The target was a PemK/MazF family toxin from a type II toxin-antitoxin system of Pannonibacter, possibly a single domain of it. Its site comprised a helical stretch near the C terminus and the neighbouring loops.

Target sequence: MAIKYPVKIKAAPKVGSLYWCSLHPEEHIHIPEFWKKRPVVIISRKNTLHGKVMILPITTDQDNENYENSIELSQGASDKINGKRCWVVCDHVMTVATSRLDFIHAKLPRLETAELAPILELMHSLLAGWC

Starting 80-residue minibinder: SSEELRAEFRRLIRELAAVAKSPISQSFVDFLMMEFEDAFADAEEHEEEGEGEHGEEDDEDEMEYFIELVKYLIERYRSQ

Co-folded model of the target and the binder:
Amino acid sequence: MAIKYPVKIKAAPKVGSLYWCSLHPEEHIHIPEFWKKRPVVIISRKNTLHGKVMILPITTDQDNENYENSIELSQGASDKINGKRCWVVCDHVMTVATSRLDFIHAKLPRLETAELAPILELMHSLLAGWC
Amino acid sequence: SSEELRAEFRRLIRELAAVAKSPISQSFVDFLMMEFEDAFADAEEHEEEGEGEHGEEDDEDEMEYFIELVKYLIERYRSQ
């Protein structure tokens, strides 16, 4: 039986905002899918508080250092999370319920425009035209 | 002021299209335009309802966020 979980965030997510996201547990995913609790960046429009959002995961896995579809965050951007060297994986678009999101900090962090622009640009470049 | 921001954004989008040529995806340009127009529409709604406090100011901050994003893209494409 599916359970409707409570929404912990207090406003509809804005594009470029950063949240913790409780992804599926490890036993329910197939490599190279991501699991566990991770930071994510919001990339969808017209988000609602009680709905679904599209996200890109953020990882500290150094295999991403030379991966063409990952973008390393600057130190300033990574400091908005926990200061660790990390990458946004731009080809790993996911849709999640807003109940999976939680605050990273009391003040909601948002990527600076110079950080967000190349992430959105890359992600959009990977989408096929209409088929 | 919202109308001024809208005029500026529309000019910047035209400039981006001129400097970027073919490498920028149309879906990304459309995304930016729709986000800005949503923020503009929200600002117009709050202004008409007499709610000029945090509501209108937050909408202008959102418009400025996307203006800054487009300015960054223009600068980057010009440096290529």
């Amino acid at each position: 039986m599916a359970i409707k979980y409570p929404v912990k965030i207090k406003a509809a997510p804005k594009v470029g905002s950063l949240y913790w996201c409780s992804l599926h547990p490890e036993e329910h995913i197939h490599i190279p899918e991501f699991w566990k609790k991770r930071p994510v960046v919001i990339i969808s429009r017209k988000n609602t508080l009680h709905g679904k959002v599209m996200i890109l995961p953020i990882t500290t896995d150094q295999d991403n250092e030379n991966y063409e579809n990952s973008i390393e965050l600057s130190q300033g951007a990574s400091d908005k999370i926990n200061g660790k060297r990390c990458w946004v994986v731009c080809d790993h678009v996911m849709t999640v319920a807003t109940s999976r999101l939680d605050f990273i900090h009391a003040k909601l962090p948002r990527l600076e425009t110079a950080e967000l622009a190349p992430i959105l640009e890359l992600m959009h470049s990977l989408l096929a035209g209409w088929c | 002021s919202s109308e001024e921001l809208r005029a500026e954004f529309r000019r910047l989008i035209r400039e981006l299209a001129a400097v970027a040529k073919s490498p920028i995806s149309q879906s990304f340009v459309d995304f930016l335009m729709m986000e800005f127009e949503d923020a503009f529409a929200d600002a117009e709604e709050h202004e008409e309802e007499g709610e000029g406090e945090h509501g209108e100011e937050d909408d202008e901050d959102e418009m400025e966020y996307f203006i800054e994003l487009v300015k960054y893209l223009i600068e980057r494409y010009r440096s290529q």

All structures and changes in binding described here were computed, not measured. Each variant was built on, and compared with, the best design so far (the incumbent). Mutated residues belong to the binder, and their contact partners to the target.

Variant 1 combined p.Ser27Leu, p.Glu35Val and p.Tyr72Phe. Ser27 had hydrogen-bonded to target His124, Glu35 had formed a salt bridge with Arg45, and Tyr72 had rested against Ala114 and Ala117. The predicted effect was to lower affinity sharply. The binder shifted, with Val35 and Phe72 keeping their neighbours and Leu27 only grazing His124. The lost hydrogen bond may have contributed.

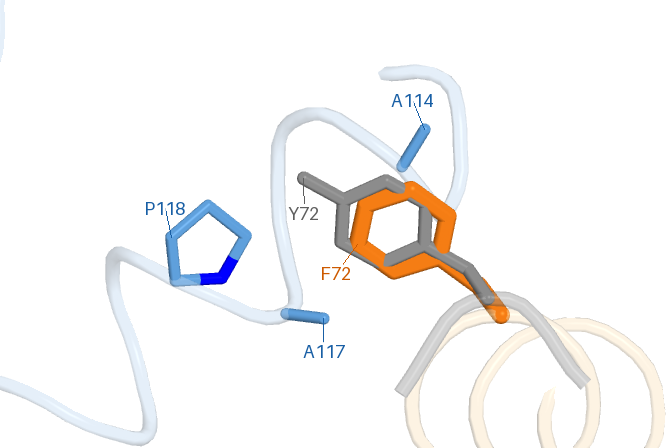
p.Tyr72Phe near target Ala114, Ala117 and Pro118, with the old side chain gray, the new one orange and target residues blue. Dashes in these pictures mark polar contacts in a single prediction; a bond that most other predictions lack is treated as absent in the text.

Variant 2 carried p.Glu35Tyr and p.Glu62Arg, replacing glutamates paired with target Arg45 and with Lys14 and Arg110, respectively. Its affinity was estimated to be far below the incumbent's. In an altered pose, Tyr35 lay against Arg45 and Arg62 found no partner, plausibly repelled by the basic patch.

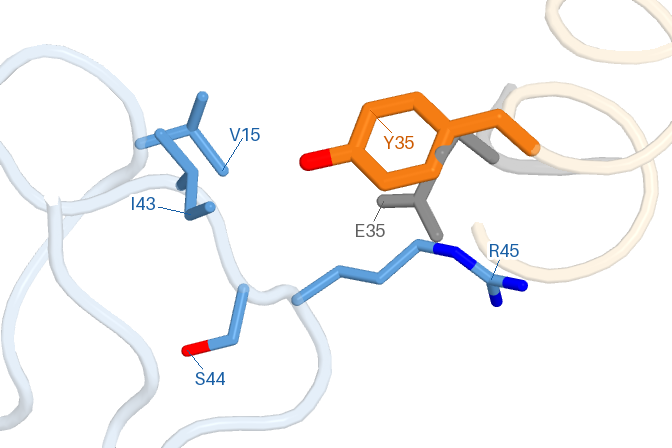
p.Glu35Tyr near target Val15, Ile43 and Arg45, with the old binder overlaid on the new pose.

Variant 3 introduced p.Phe28Ala and p.Tyr77Leu. Phe28 had nestled against target Leu120, Glu121 and His124, and Tyr77 had hydrogen-bonded to Glu121. The binder ended up with much weaker predicted binding. It could not be placed reliably, suggesting that the ring, the hydroxyl or both helped anchor it.

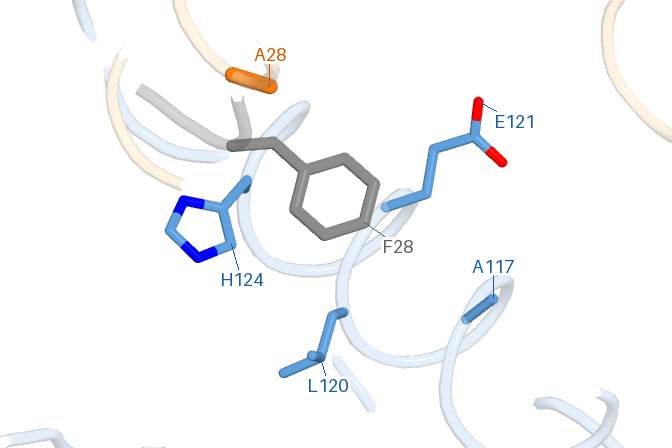
p.Phe28Ala near target Leu120, Glu121 and His124, with the variant overlaid on the earlier pose.

Variant 4 comprised p.Glu35Tyr, p.Glu62Tyr and p.Arg76Tyr, at positions salt-bridged to target Arg45, to Lys14 and Arg110, and to Glu121, respectively. These changes greatly lowered modelled affinity. The binder moved, and Tyr35 and Tyr62 hydrogen-bonded to the backbone of target Ile43 and Val15, while Tyr76 scarcely reached Glu121. The new bonds apparently could not replace so much charge pairing.

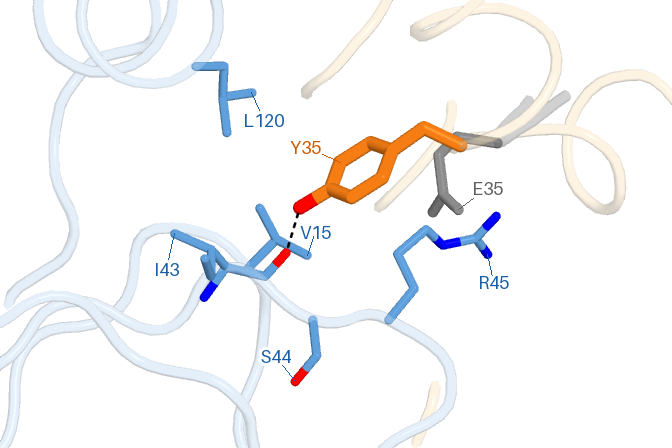
p.Glu35Tyr near target Ile43, Ser44 and Arg45, with the old binder overlaid on the new pose.

Variant 5 paired p.Glu35Met, at the partner of target Arg45, with p.Leu69Met, at a residue touching Thr113, Leu116 and Ala117. Its affinity was estimated to be higher, and it became the incumbent. Met35 lay against Arg45, and Met69 additionally reached Leu120, perhaps because its longer, flexible chain fitted this hydrophobic surface. As the binder resettled, its Glu62 took up a salt bridge with Arg45. Binder Phe31 left target Val15, Ile43 and Arg45, as it had in variants 1, 2 and 4, so that loss did not explain their outcomes.

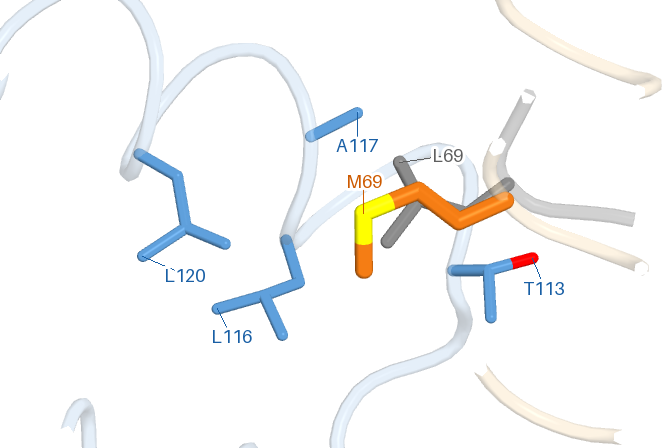
p.Leu69Met among target Thr113, Leu116, Ala117 and Leu120.

Variant 6 added p.Ile24Lys, p.Asp38Ser and p.Phe40Tyr. Ile24 had touched target Trp130, whereas the other two had no stable partners. The binder ended up binding better in the prediction, and all three mutations were retained. Lys24 stayed against Trp130, Tyr40 brushed Arg45, and binder Glu62 gained a hydrogen bond to the backbone of target Val15. Lysine can lie favourably along an aromatic ring, but its contribution was not isolated.

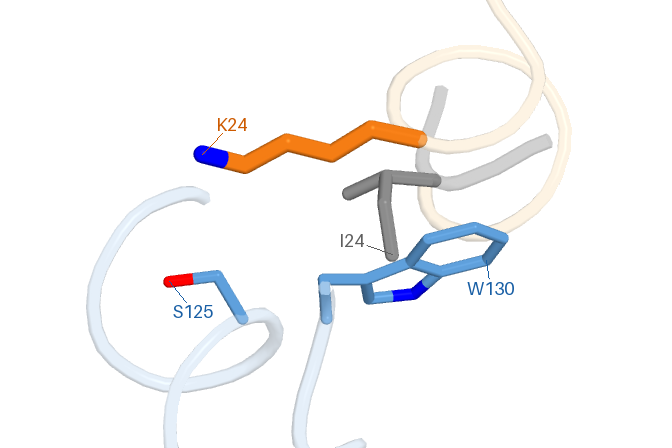
p.Ile24Lys beside target Ser125 and Trp130.

Variant 7 carried p.Phe36His and p.Ala39Val. The Phe36 backbone had hydrogen-bonded to target Arg45, and Ala39 had touched Lys46. The computed effect was lower affinity. His36 barely reached Arg45, Val39 lost contact, and binder Glu62 left target Val15. Valine, which is β-branched and less suited to helices than alanine, may have disturbed the local fit.

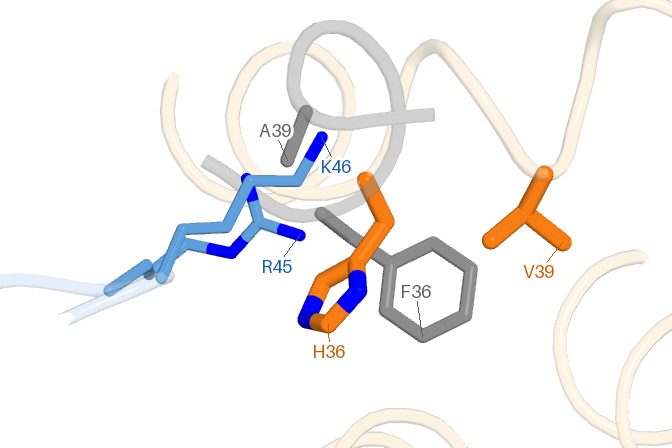
p.Phe36His and p.Ala39Val near target Arg45 and Lys46.

Variant 8 combined p.Phe31Met, p.Glu51Ala and p.Asp59Leu. Phe31 had contacted target Met123 and His124, Glu51 had been unengaged, and Asp59 had skimmed Lys46. Estimated affinity exceeded the incumbent's, and this design replaced it. Met31 kept His124, Leu59 grazed Arg45, and Ala51 touched Asn47 and formed a backbone-to-backbone hydrogen bond with Ala12. Binder Asp42 and Ala43 also engaged target Asn47, so closer seating of the loop and adjoining helix may have supplied the gain.

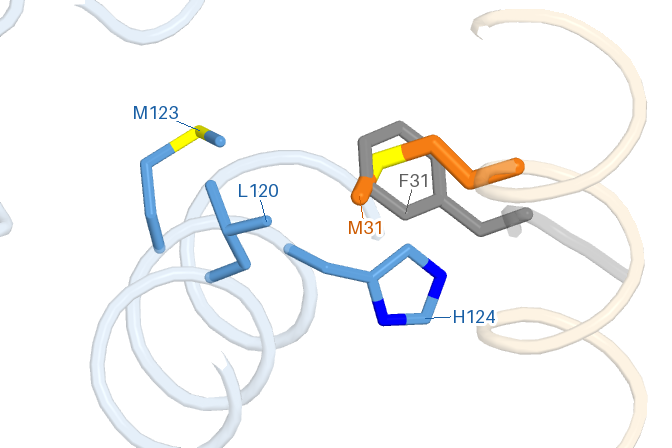
p.Phe31Met near target Leu120, Met123 and His124.

Variant 9 introduced p.Ala39Val, p.Glu48Ala and p.Glu68Ser. Ala39 had rested on target Arg45, Glu48 had lacked a partner, and Glu68 had touched Thr113 near the like-charged Glu112. The binder was predicted to bind much worse. Val39 retained Arg45 and Ser68 hydrogen-bonded to Thr113, but the binder shifted and released target Trp130, a possible source of the loss.

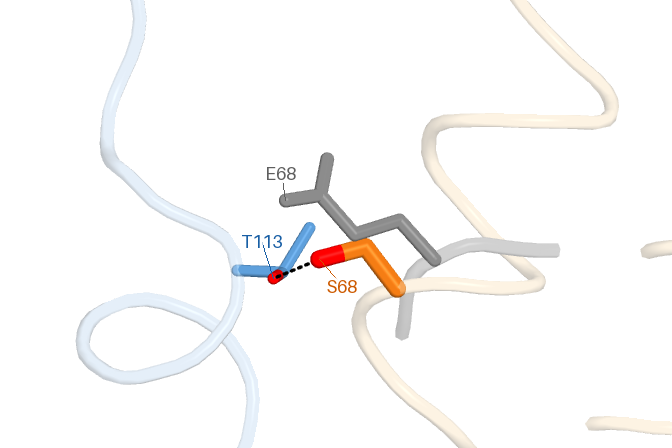
p.Glu68Ser beside target Thr113.

Variant 10 joined p.Arg10Leu, at a position without target contacts, to p.Ala39Val and p.Glu68Ser, at the neighbours of target Arg45 and Thr113. Together they lowered predicted affinity markedly. Ser68 again bonded to Thr113, but Leu10 and Val39 made no lasting contacts, and binder Asp42, Ala43 and Ala51 lost interactions with target Asn47 or Ala12. Suspicion fell on the recurring valine.

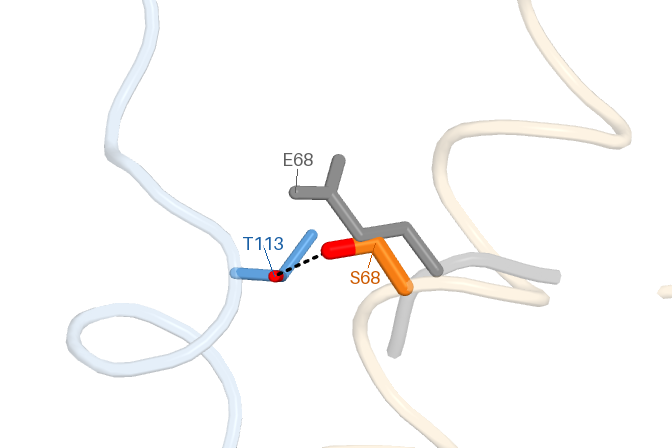
p.Glu68Ser next to target Thr113.

Variant 11 comprised p.Glu3Asp, p.Ala39Val and p.Tyr72Val. Glu3 had been unengaged, Ala39 had touched target Arg45, and Tyr72 had covered Ala114 and Ala117. Affinity was estimated to be below the incumbent's. Val39 kept Arg45, but Val72, probably too short to span both alanines, retained only Ala114. Contacts with target Asn47 and Ala12 were again lost.

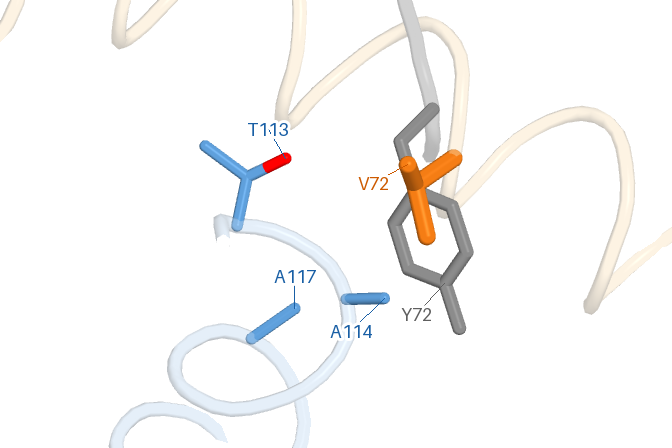
p.Tyr72Val near target Thr113, Ala114 and Ala117.

Variant 12 paired p.Asp42Glu with p.Glu68Ser. Asp42 had formed a salt bridge with target Lys46 and a hydrogen bond to the Asn47 backbone, and Glu68 had adjoined Thr113. The binder ended up with weaker modelled binding. Ser68 bonded to Thr113, but Glu42 merely brushed Arg45 and Lys46, suggesting that length mattered there as well as charge.

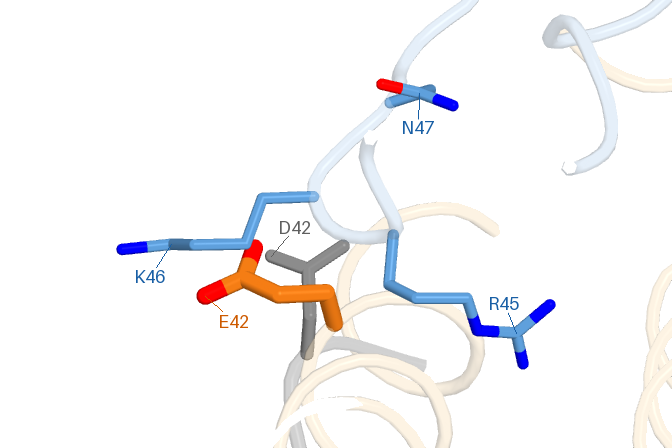
p.Asp42Glu near target Arg45, Lys46 and Asn47.

Variant 13 carried p.Glu53Ala, p.Leu59Ile and p.Tyr72Gln. Glu53 had shared a backbone hydrogen bond with target Lys10, Leu59 had grazed Arg45, and Tyr72 had spanned Ala114 and Ala117. The predicted result was a large fall in affinity. Ala53 and Ile59 disengaged, and Gln72 kept only Ala114. Reduced hydrophobic cover and a looser loop may both have contributed.

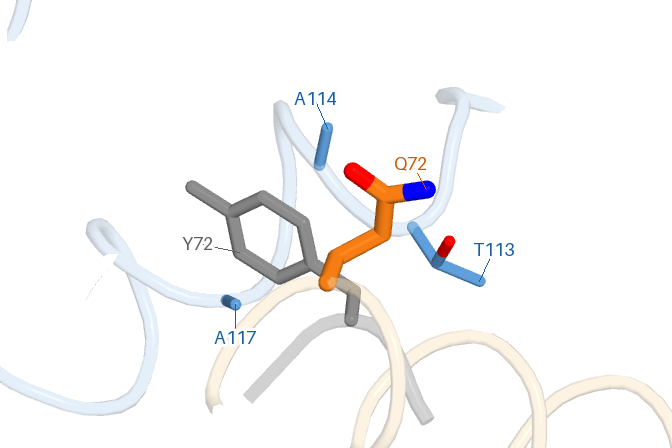
p.Tyr72Gln near target Thr113, Ala114 and Ala117.

Variant 14 combined p.Ala43Arg, p.Asp58Gly and p.Tyr65Met. Ala43 had touched target Asn47, and Asp58 had paired with Lys14. Tyr65 had lain among Val15, Arg110, Thr113 and Leu116, hydrogen-bonding to the Leu111 backbone. Estimated affinity was far lower than the incumbent's. In a displaced pose, Arg43 and Gly58 lacked partners and Met65 retained only Val15. Methionine presumably could replace neither the broad ring nor its hydroxyl, and glycine may have destabilised the helix.

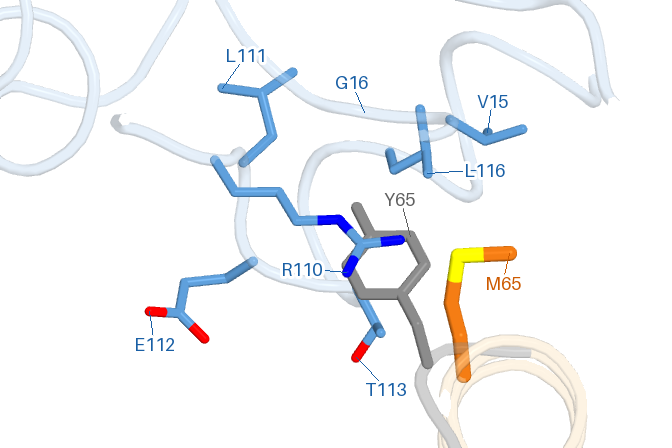
p.Tyr65Met among target Val15, Arg110, Leu111, Thr113 and Leu116.

Variant 15 introduced p.Asp42Ser, p.Asp58Asn and p.Asp61Leu. These aspartates had been salt-bridged to target Lys46, to Lys14, and to both Lys14 and Arg110, respectively. The binder was expected to bind far worse. It shifted, and of the new residues only Asn58 faintly touched Lys14, consistent with a need for negative charge opposite this basic surface.

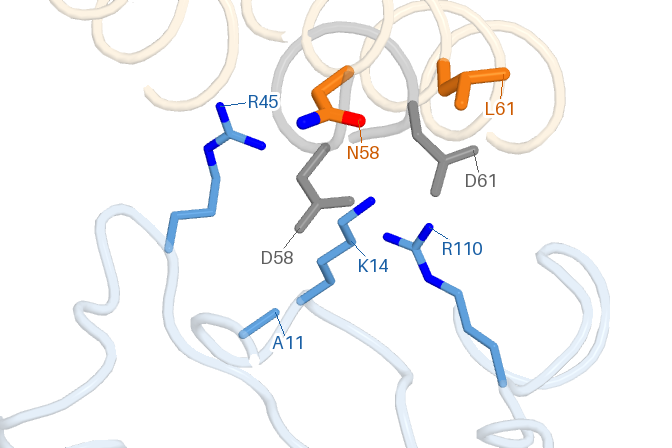
p.Asp58Asn and p.Asp61Leu near target Lys14, Arg45 and Arg110.

Variant 16 comprised p.Lys24Ile, p.Asp42Arg and p.Glu62Ile. Lys24 had touched target Trp130, Asp42 had held Lys46 and Asn47, and Glu62 had engaged Lys14, Val15, Arg45 and Arg110. The changes reduced computed affinity. In a new pose, Ile24 contacted Ser125 and Trp130, Arg42 was unpartnered, and Ile62 lay against Val15 and Arg45. Nonpolar contact seemingly did not compensate for the lost carboxylates.

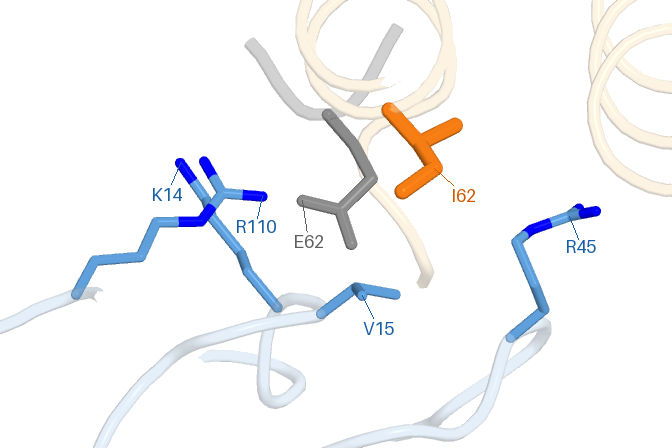
p.Glu62Ile near target Lys14, Val15, Arg45 and Arg110.

Variant 17 carried p.Phe28Trp, p.Asp42Gln and p.Asp58Ala. Phe28 had contacted target Leu120, Glu121 and His124, while the aspartates had paired with Lys46 and Lys14. Affinity was estimated to be much lower than the incumbent's. Although the binder moved, Trp28 kept the same neighbours, whereas Gln42 hardly reached Lys46 and Ala58 lost contact. The missing salt bridges were the likelier cause.

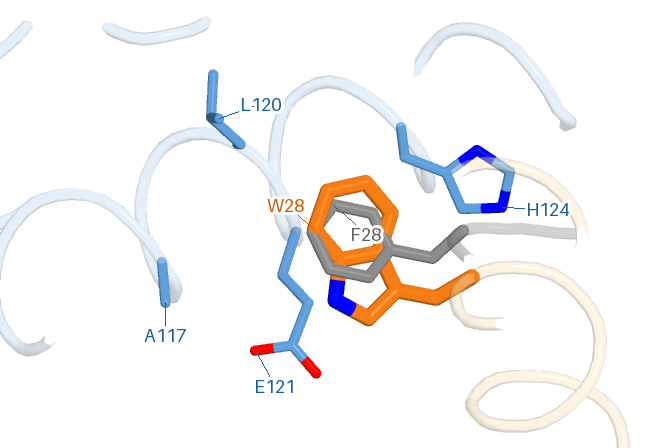
p.Phe28Trp near target Leu120, Glu121 and His124.

Variant 18 paired p.Arg10Leu, at an unengaged position, with p.Glu68Ser, at the residue beside target Thr113 and Glu112. The binder was predicted to bind about as well as before, and the incumbent stood. Leu10 remained unengaged, and Ser68 hydrogen-bonded to Thr113, so removing the like-charge pairing brought no evident benefit. Because variant 10 differed only by p.Ala39Val, its large loss could be assigned to that mutation. The comparison also pointed, less directly, to p.Asp42Glu in variant 12.

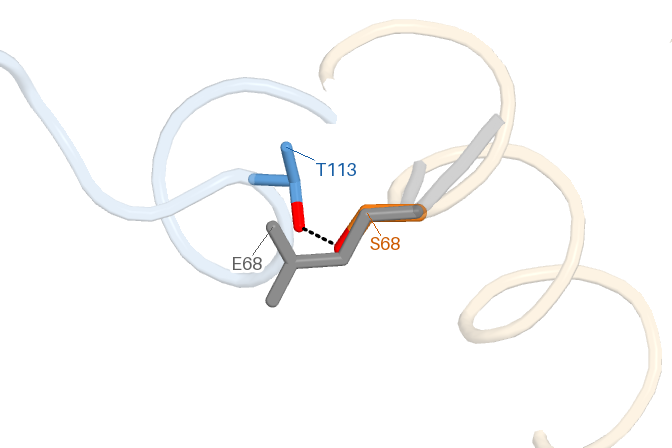
p.Glu68Ser alongside target Thr113.

The best design overall was variant 8, which carried p.Ile24Lys, p.Phe31Met, p.Glu35Met, p.Asp38Ser, p.Phe40Tyr, p.Glu51Ala, p.Asp59Leu and p.Leu69Met. Its interface was modelled confidently, and its predicted binding was far better than that of the starting design.

Final sequence: SSEELRAEFRRLIRELAAVAKSPKSQSFVDMLMMMFESAYADAEEHEEEGAGEHGEEDLEDEMEYFIEMVKYLIERYRSQ

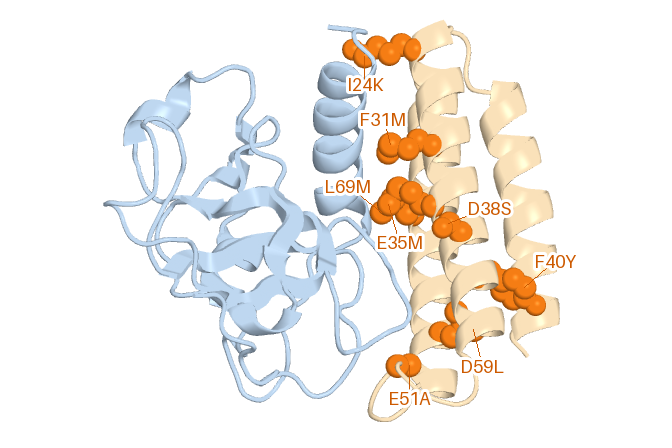
The final complex, with the target pale blue, the binder pale orange and side chains that differ from the start shown as orange spheres.

The predictions favoured a hydrophobic core with charge-matched edges, although most mutations were tested only in combination. Binder Phe28, Tyr65, Met69 and Tyr72 supplied large side chains over the target helix from Thr113 to His124, with Tyr65 also donating a hydrogen bond to the backbone. At the rim, binder Ser27 bonded to target His124, Lys24 lay on Trp130, and Arg76 and Tyr77 held Glu121. The basic patch around target Lys14 and Arg110 appeared to want carboxylates at binder positions 58, 61 and 62. The target loop from Arg45 to Asn47 was best served by aspartate at binder position 42 and alanines at 39, 43 and 51. The predictions argued against valine at 39, lengthening Asp42, neutralising or reversing the interfacial acids at 42, 58, 61 and 62, and shrinking the aromatic anchors.